Side-chain replacements in an antibody Fv designed against a DUF4258 protein

The target is a DUF4258 domain-containing protein from Euryarchaeota: MKDEGKKIEFTSHAEEKLGRLKEIGVTRRKILKTVRNPDKTVDGRYGRKIAQTLLREDIILRVVYEETEEKITIVTVYPGKRRRYE

The starting Fv, with heavy (HC) and light (LC) chains each numbered sequentially, is: VH: QITLKESGPTLVKPTQTLTLTCTFSGFSLSEEGTAVSWIRQPPGKALEWLASIFYYDKKYYNPSLKSRLTVTKDTSKNQVVLTMTNMDPVDTATYYCAREYPTSFDYWGQGTLVTVSS VL: DIQMTQSPSSLSTSVGDRVTITCRASQDVGQLLAWYQQKPGKAPKLLIYDANDLYSGVASRFSGSGSGTDFTFTISSLQPEDVATYFCQQSLQTVATFGQGTKLEIK

All structures and binding outcomes here are computational predictions, and none comes from an assay.

HC P102Y with LC T94W leaves the predicted hold on the target far looser than that of the starting design, our first reference. HC Pro102 rests against target His13 and Val75, while LC Thr94 hydrogen-bonds to target Arg45 and Tyr46. The mutant cannot be placed reliably on the target. One or both aromatic rings may be too large for these sites.

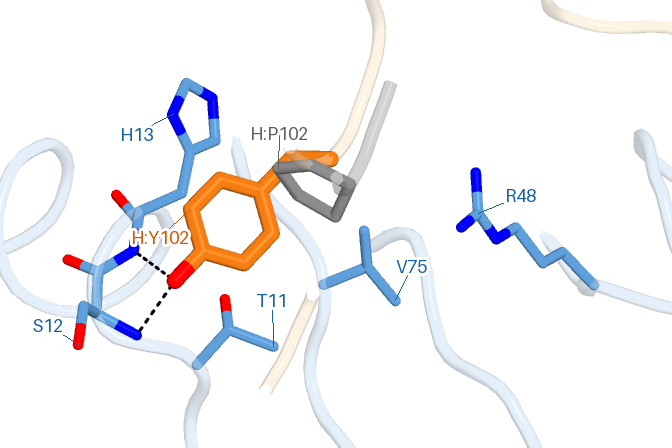
HC P102Y is shown with the old side chain gray, the new one orange, and target residues including His13, Arg48 and Val75 blue. Each close-up shows one of several predicted models, with close polar atoms joined by dashes; the description keeps to bonds found in a majority of the models.

Consider LC G30D. Relative to the reference, predicted affinity is greatly lowered. The glycine only grazes target Arg62 and Tyr78, whereas aspartate forms a salt bridge with the first and a hydrogen bond with the second. However, LC Asp50 loses its hydrogen bond to target His13. A side chain here may disturb the seating of the light chain more than its new bonds repay.

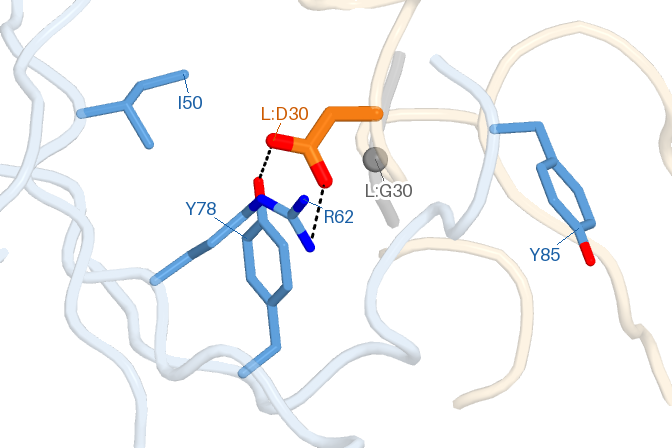
LC G30D is shown near target Arg62 and Tyr78.

With HC F105Q and LC D53S in place, modelled binding is stronger than for the reference. HC residue 105 only brushes target Arg45 in either form. LC Asp53 has salt bridges to target Lys17 and Arg20, which serine trades for a hydrogen bond to Arg20. Elsewhere some contacts lapse, but HC Pro102 meets target Thr11 and LC Thr94 settles against target Tyr46, suggesting a better overall fit. This mutant becomes the reference.

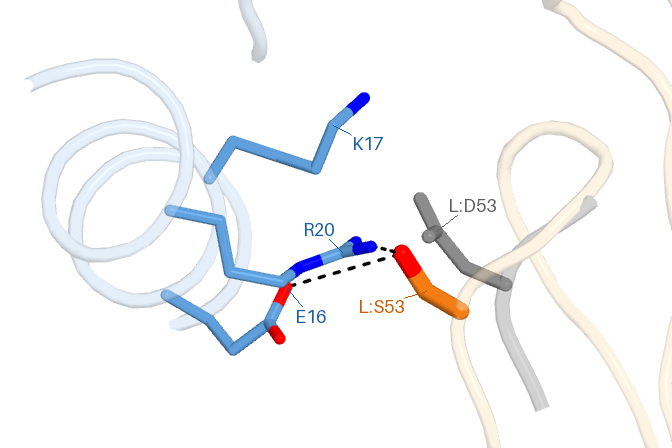
LC D53S is shown beside target Glu16, Lys17 and Arg20.

When HC E100R with LC D28E is set against the reference, the predicted advantage goes heavily to the reference. HC Glu100 pairs with target Arg45 and hydrogen-bonds to target Tyr46, while LC Asp28 is by now marginal to target Arg62. No dependable complex emerges for the mutant. A positive charge facing target Arg45 is the likelier cause, although the replacements are not separated.

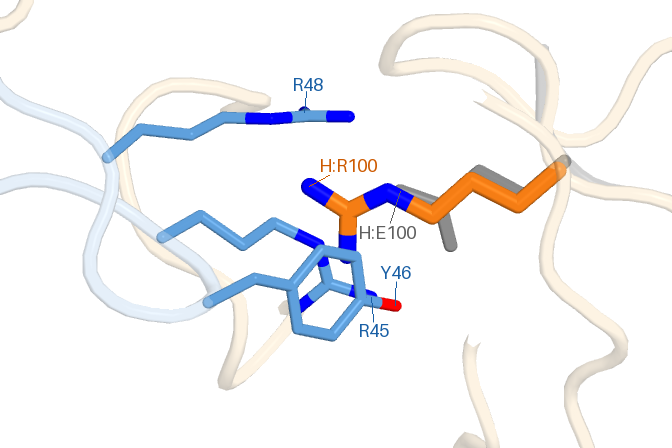
HC E100R, laid onto the earlier design's pose, is shown with target Arg45, Tyr46 and Arg48.

The mutant carrying LC G30E and LC Y49F is predicted to be a much weaker binder. Glutamate bonds to target Arg62 and Tyr78 as aspartate did, again hinting that this position tolerates added bulk poorly. LC Phe49 keeps contact with target His13 and reaches Lys17, but lacks the hydroxyl for the former bond to target Glu16. Either replacement could contribute.

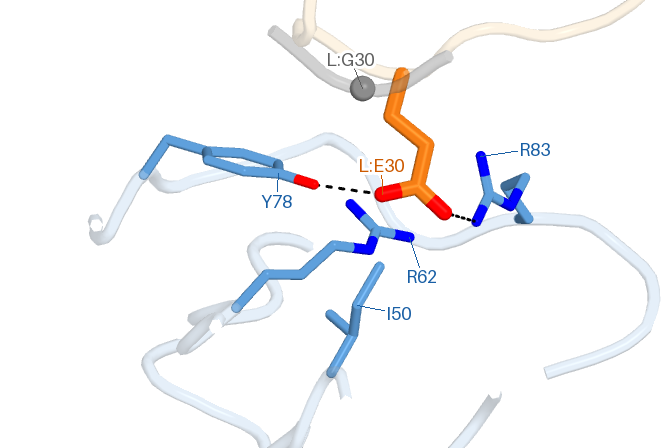
LC G30E is shown near target Arg62 and Tyr78.

HC S52L with HC E100Q leaves the computed hold far looser. Both original side chains touch and hydrogen-bond to target Tyr46, and HC Glu100 also offsets the charge of target Arg45. Leucine finds no lasting contact, and glutamine merely skims target Arg48. The penalty probably reflects the dismantling of this polar site around the target tyrosine.

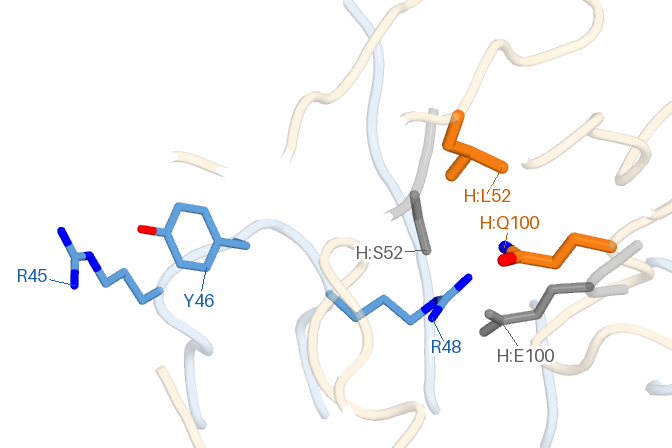
HC S52L and E100Q are shown with target Arg45, Tyr46 and Arg48.

Consider HC F54Y with LC Q93L. Predicted affinity falls sharply. The HC ring stays against target Tyr46 and adds hydrogen bonds to target Arg48 and Glu66, while LC residue 93 remains peripheral. These local contacts do not explain the fall. It may relate to losses elsewhere, as LC Leu32 leaves target Val64 and LC Thr94 loses its bond to the backbone of target Tyr46.

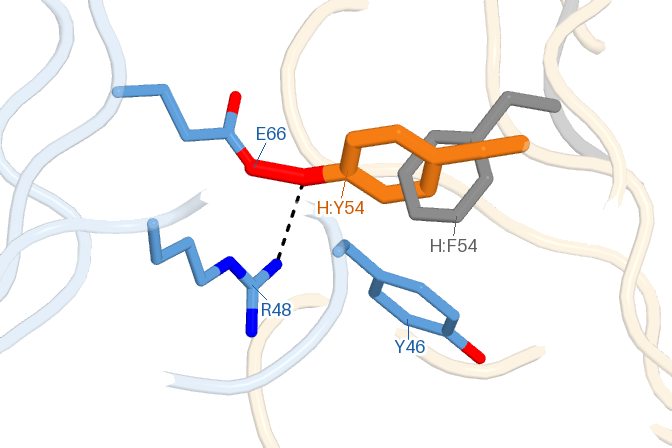
HC F54Y is shown with target Tyr46, Arg48 and Glu66.

With LC G30Y in place, modelled binding is much weaker. Tyrosine lies against target Val42 and Arg62, but nearby LC Leu32 loses its packing with target Val64 and Tyr78. Acidic and aromatic replacements have now both fared badly, suggesting that the small size or backbone freedom of glycine is what suits this position.

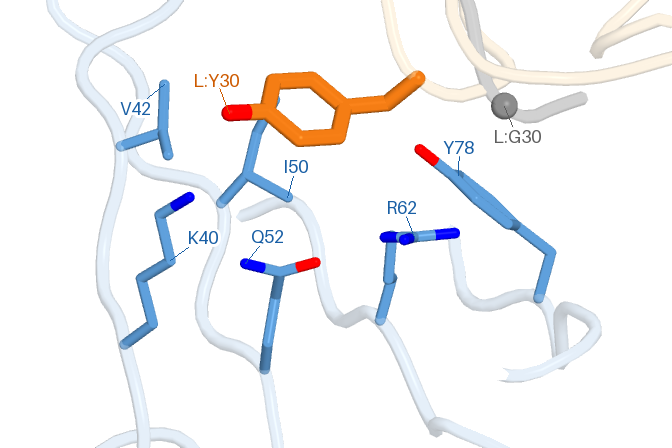
LC G30Y is shown among target Val42, Arg62 and Tyr78.

HC Y101F with LC N52D, compared with the reference, gives a predicted tie. HC Tyr101 contacts target Thr11 and hydrogen-bonds to the backbone of target Ser12; phenylalanine instead leans on target His13, which may compensate. LC residue 52 loses only a glancing contact with target Arg20. Neither replacement is kept.

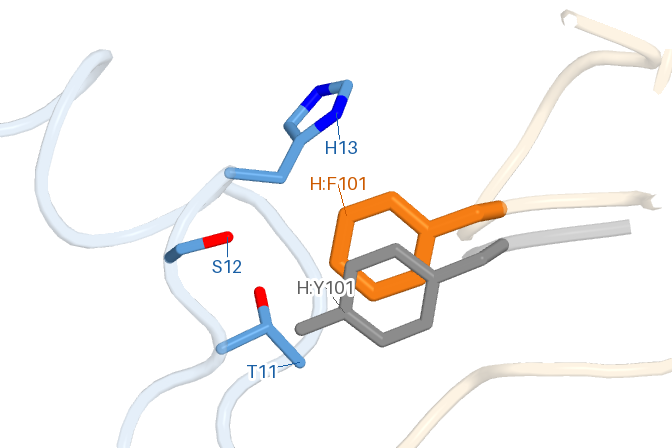
HC Y101F is shown beside target Thr11, Ser12 and His13.

As a mutant of the reference, LC Y49H is predicted to be a weaker binder. This framework position still touches target His13, but its hydrogen bond to target Glu16 is gone, as it was with phenylalanine. The reach of the tyrosine hydroxyl therefore seems useful in this reference.

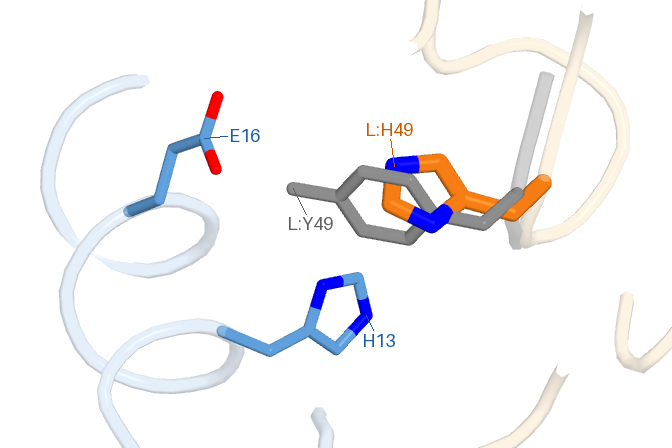
LC Y49H is shown with target His13 and Glu16.

HC E32S leaves the predicted hold on the target tighter. The glutamate forms a salt bridge with target Lys71, but also sits close to target Glu9 and Glu66. Neutral serine hydrogen-bonds to both Glu9 and Lys71, and HC Phe54 and Tyr56 gain target contacts. Relief of charge repulsion apparently outweighs the lost salt bridge. This mutant becomes the reference.

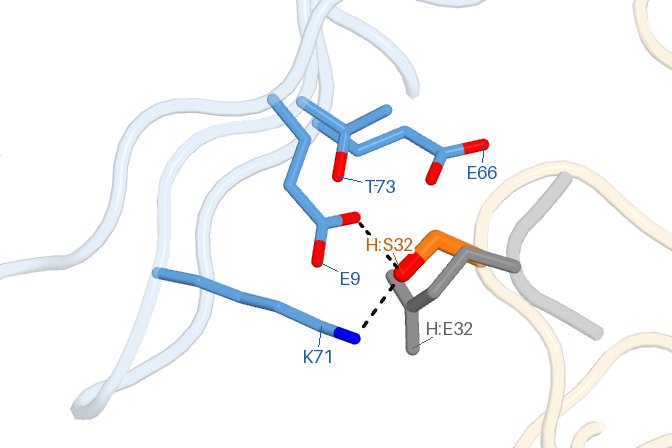
HC E32S is shown among target Glu9, Glu66, Lys71 and Thr73.

Consider HC Y101T. Computed affinity is greatly lowered. Threonine keeps neither of tyrosine's contacts, with target Thr11 and Ser12, and HC Ser32 loses its bond to target Glu9. Since the phenylalanine mutant was tolerated, the aromatic ring appears to matter more than the hydroxyl.

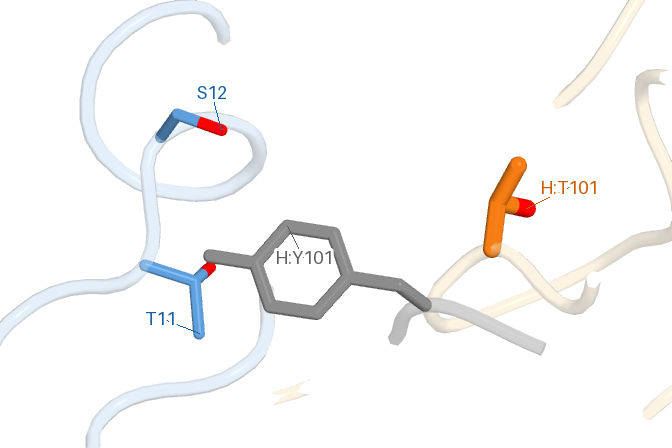
HC Y101T is shown beside target Thr11 and Ser12.

With HC Q105F in place, predicted binding is about the same as for the reference. Both residues scarcely reach target Arg45. This reversion suggests that LC D53S supplied the earlier gain from the pair, although the background has since changed. HC Gln105 stays.

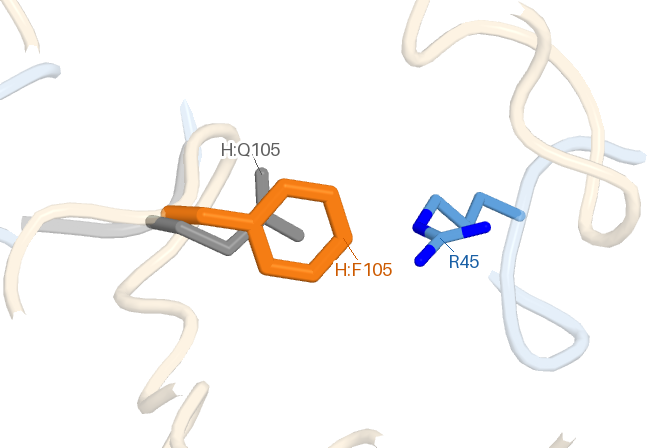
HC Q105F is shown near target Arg45.

When HC G33V with HC P102A is compared with the reference, the predicted advantage goes to the mutant. Where glycine hardly met the target, valine lays its methyl groups against target Thr11 and Thr73. Alanine gives up proline's contact with target Val75 but retains those with Thr11 and His13, along with the backbone hydrogen bond to target Arg48. HC Tyr101 and Thr103 also gain packing, though HC Ser32 and Phe54 lose some contacts. A closer fit is plausible, but neither replacement can be credited alone. Both pass into the reference.

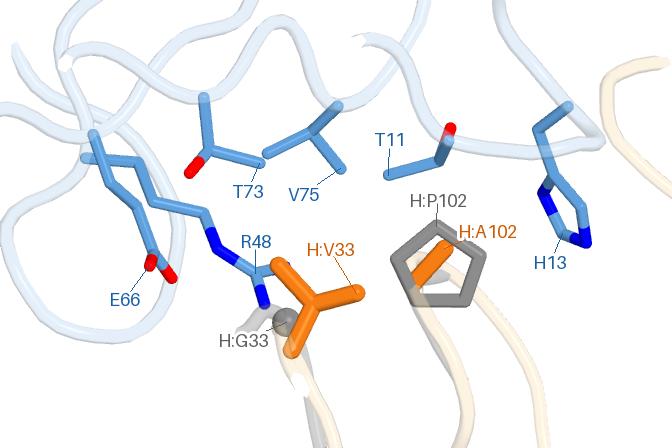
HC G33V and P102A are shown with target Thr11, His13, Arg48, Thr73 and Val75.

The mutant with HC V33D and LC L92E is expected to be a weaker binder. Each acid gains a salt bridge, to target Arg48 and Arg62 respectively. Yet HC Asp33 loses contact with target Thr73 and approaches the like charge of target Glu66, while LC Thr94 lets go of target Tyr46. These costs may exceed the value of the new ion pairs.

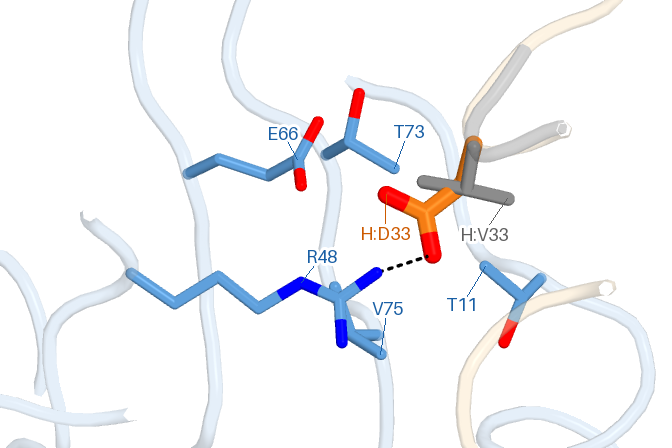
HC V33D is shown among target Thr11, Arg48, Glu66 and Thr73.

HC S52R with HC F54D leaves the modelled hold far looser. Serine and phenylalanine both lie against target Tyr46, the serine also hydrogen-bonding to it. The mutant has no trustworthy bound arrangement, so its contacts are unknown. A long cation and a short acid are presumably poor substitutes around that ring.

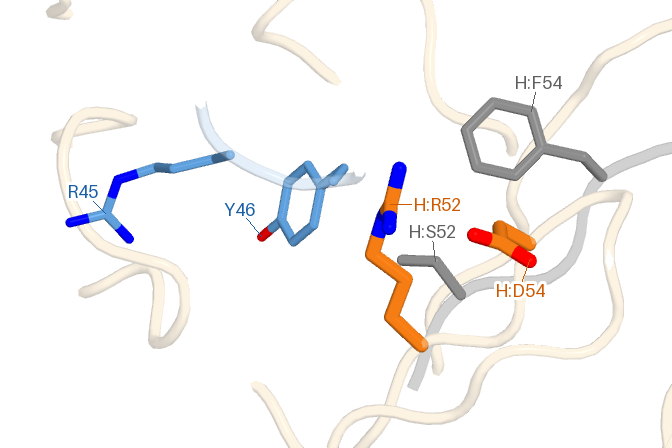
HC S52R and F54D are shown with target Arg45 and Tyr46.

Consider HC V33R with LC Q31W. Predicted affinity drops steeply. HC Val33 fits against target Thr11 and Thr73, and LC Gln31 hydrogen-bonds to target Lys17 while touching target Tyr78. Both replacements are much larger and may crowd the interface, but the mutant's placement is too uncertain to tell.

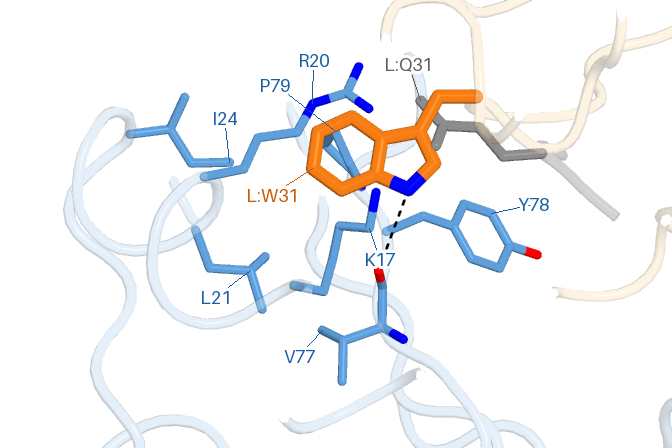
LC Q31W is shown near target Lys17, Arg20 and Tyr78.

The best design carries HC E32S, G33V, P102A and F105Q with LC D53S, and is predicted to bind far better than the starting Fv, through a confidently modelled interface. Its sequence is: VH: QITLKESGPTLVKPTQTLTLTCTFSGFSLSESVTAVSWIRQPPGKALEWLASIFYYDKKYYNPSLKSRLTVTKDTSKNQVVLTMTNMDPVDTATYYCAREYATSQDYWGQGTLVTVSS VL: DIQMTQSPSSLSTSVGDRVTITCRASQDVGQLLAWYQQKPGKAPKLLIYDANSLYSGVASRFSGSGSGTDFTFTISSLQPEDVATYFCQQSLQTVATFGQGTKLEIK

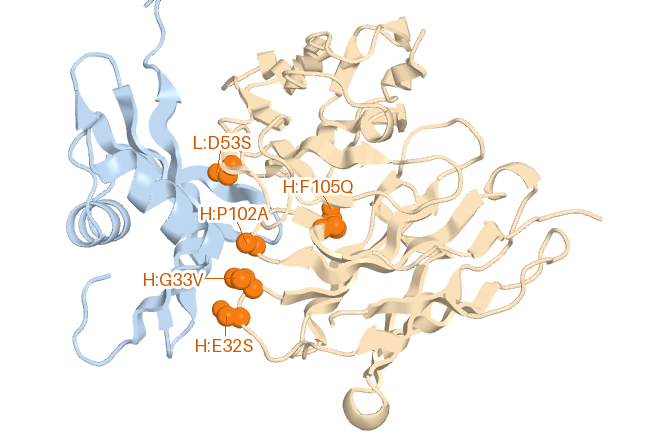
The final complex is shown with the target pale blue, the binder pale orange, and side chains that differ from the start as orange spheres.

The predictions favor a binder that surrounds target Tyr46 with a small hydroxyl residue at HC 52, aromatic rings at HC 54 and 60, and a glutamate at HC 100 that also pairs with target Arg45. LC Thr94 and the backbone of LC Leu92 hold the same target segment. Along target Thr11 to His13, they favor an aromatic ring at HC 101, tyrosine at LC 49, and the compact pair of HC Val33 and Ala102. Serine is preferred to an acid at HC 32 and probably at LC 53. Glycine suits LC 30, beside the LC Leu32 contact with target Val64 and Tyr78.

The predictions disfavor acids close to target Glu9 and Glu66, added bulk at LC 30, and loss of the hydrogen-bonding partners of target Tyr46. Large replacements at closely fitted positions also appear risky, though these were mostly tried in pairs. On this target, a new salt bridge or hydrogen bond often fails to improve predicted binding when existing contacts are lost along with it.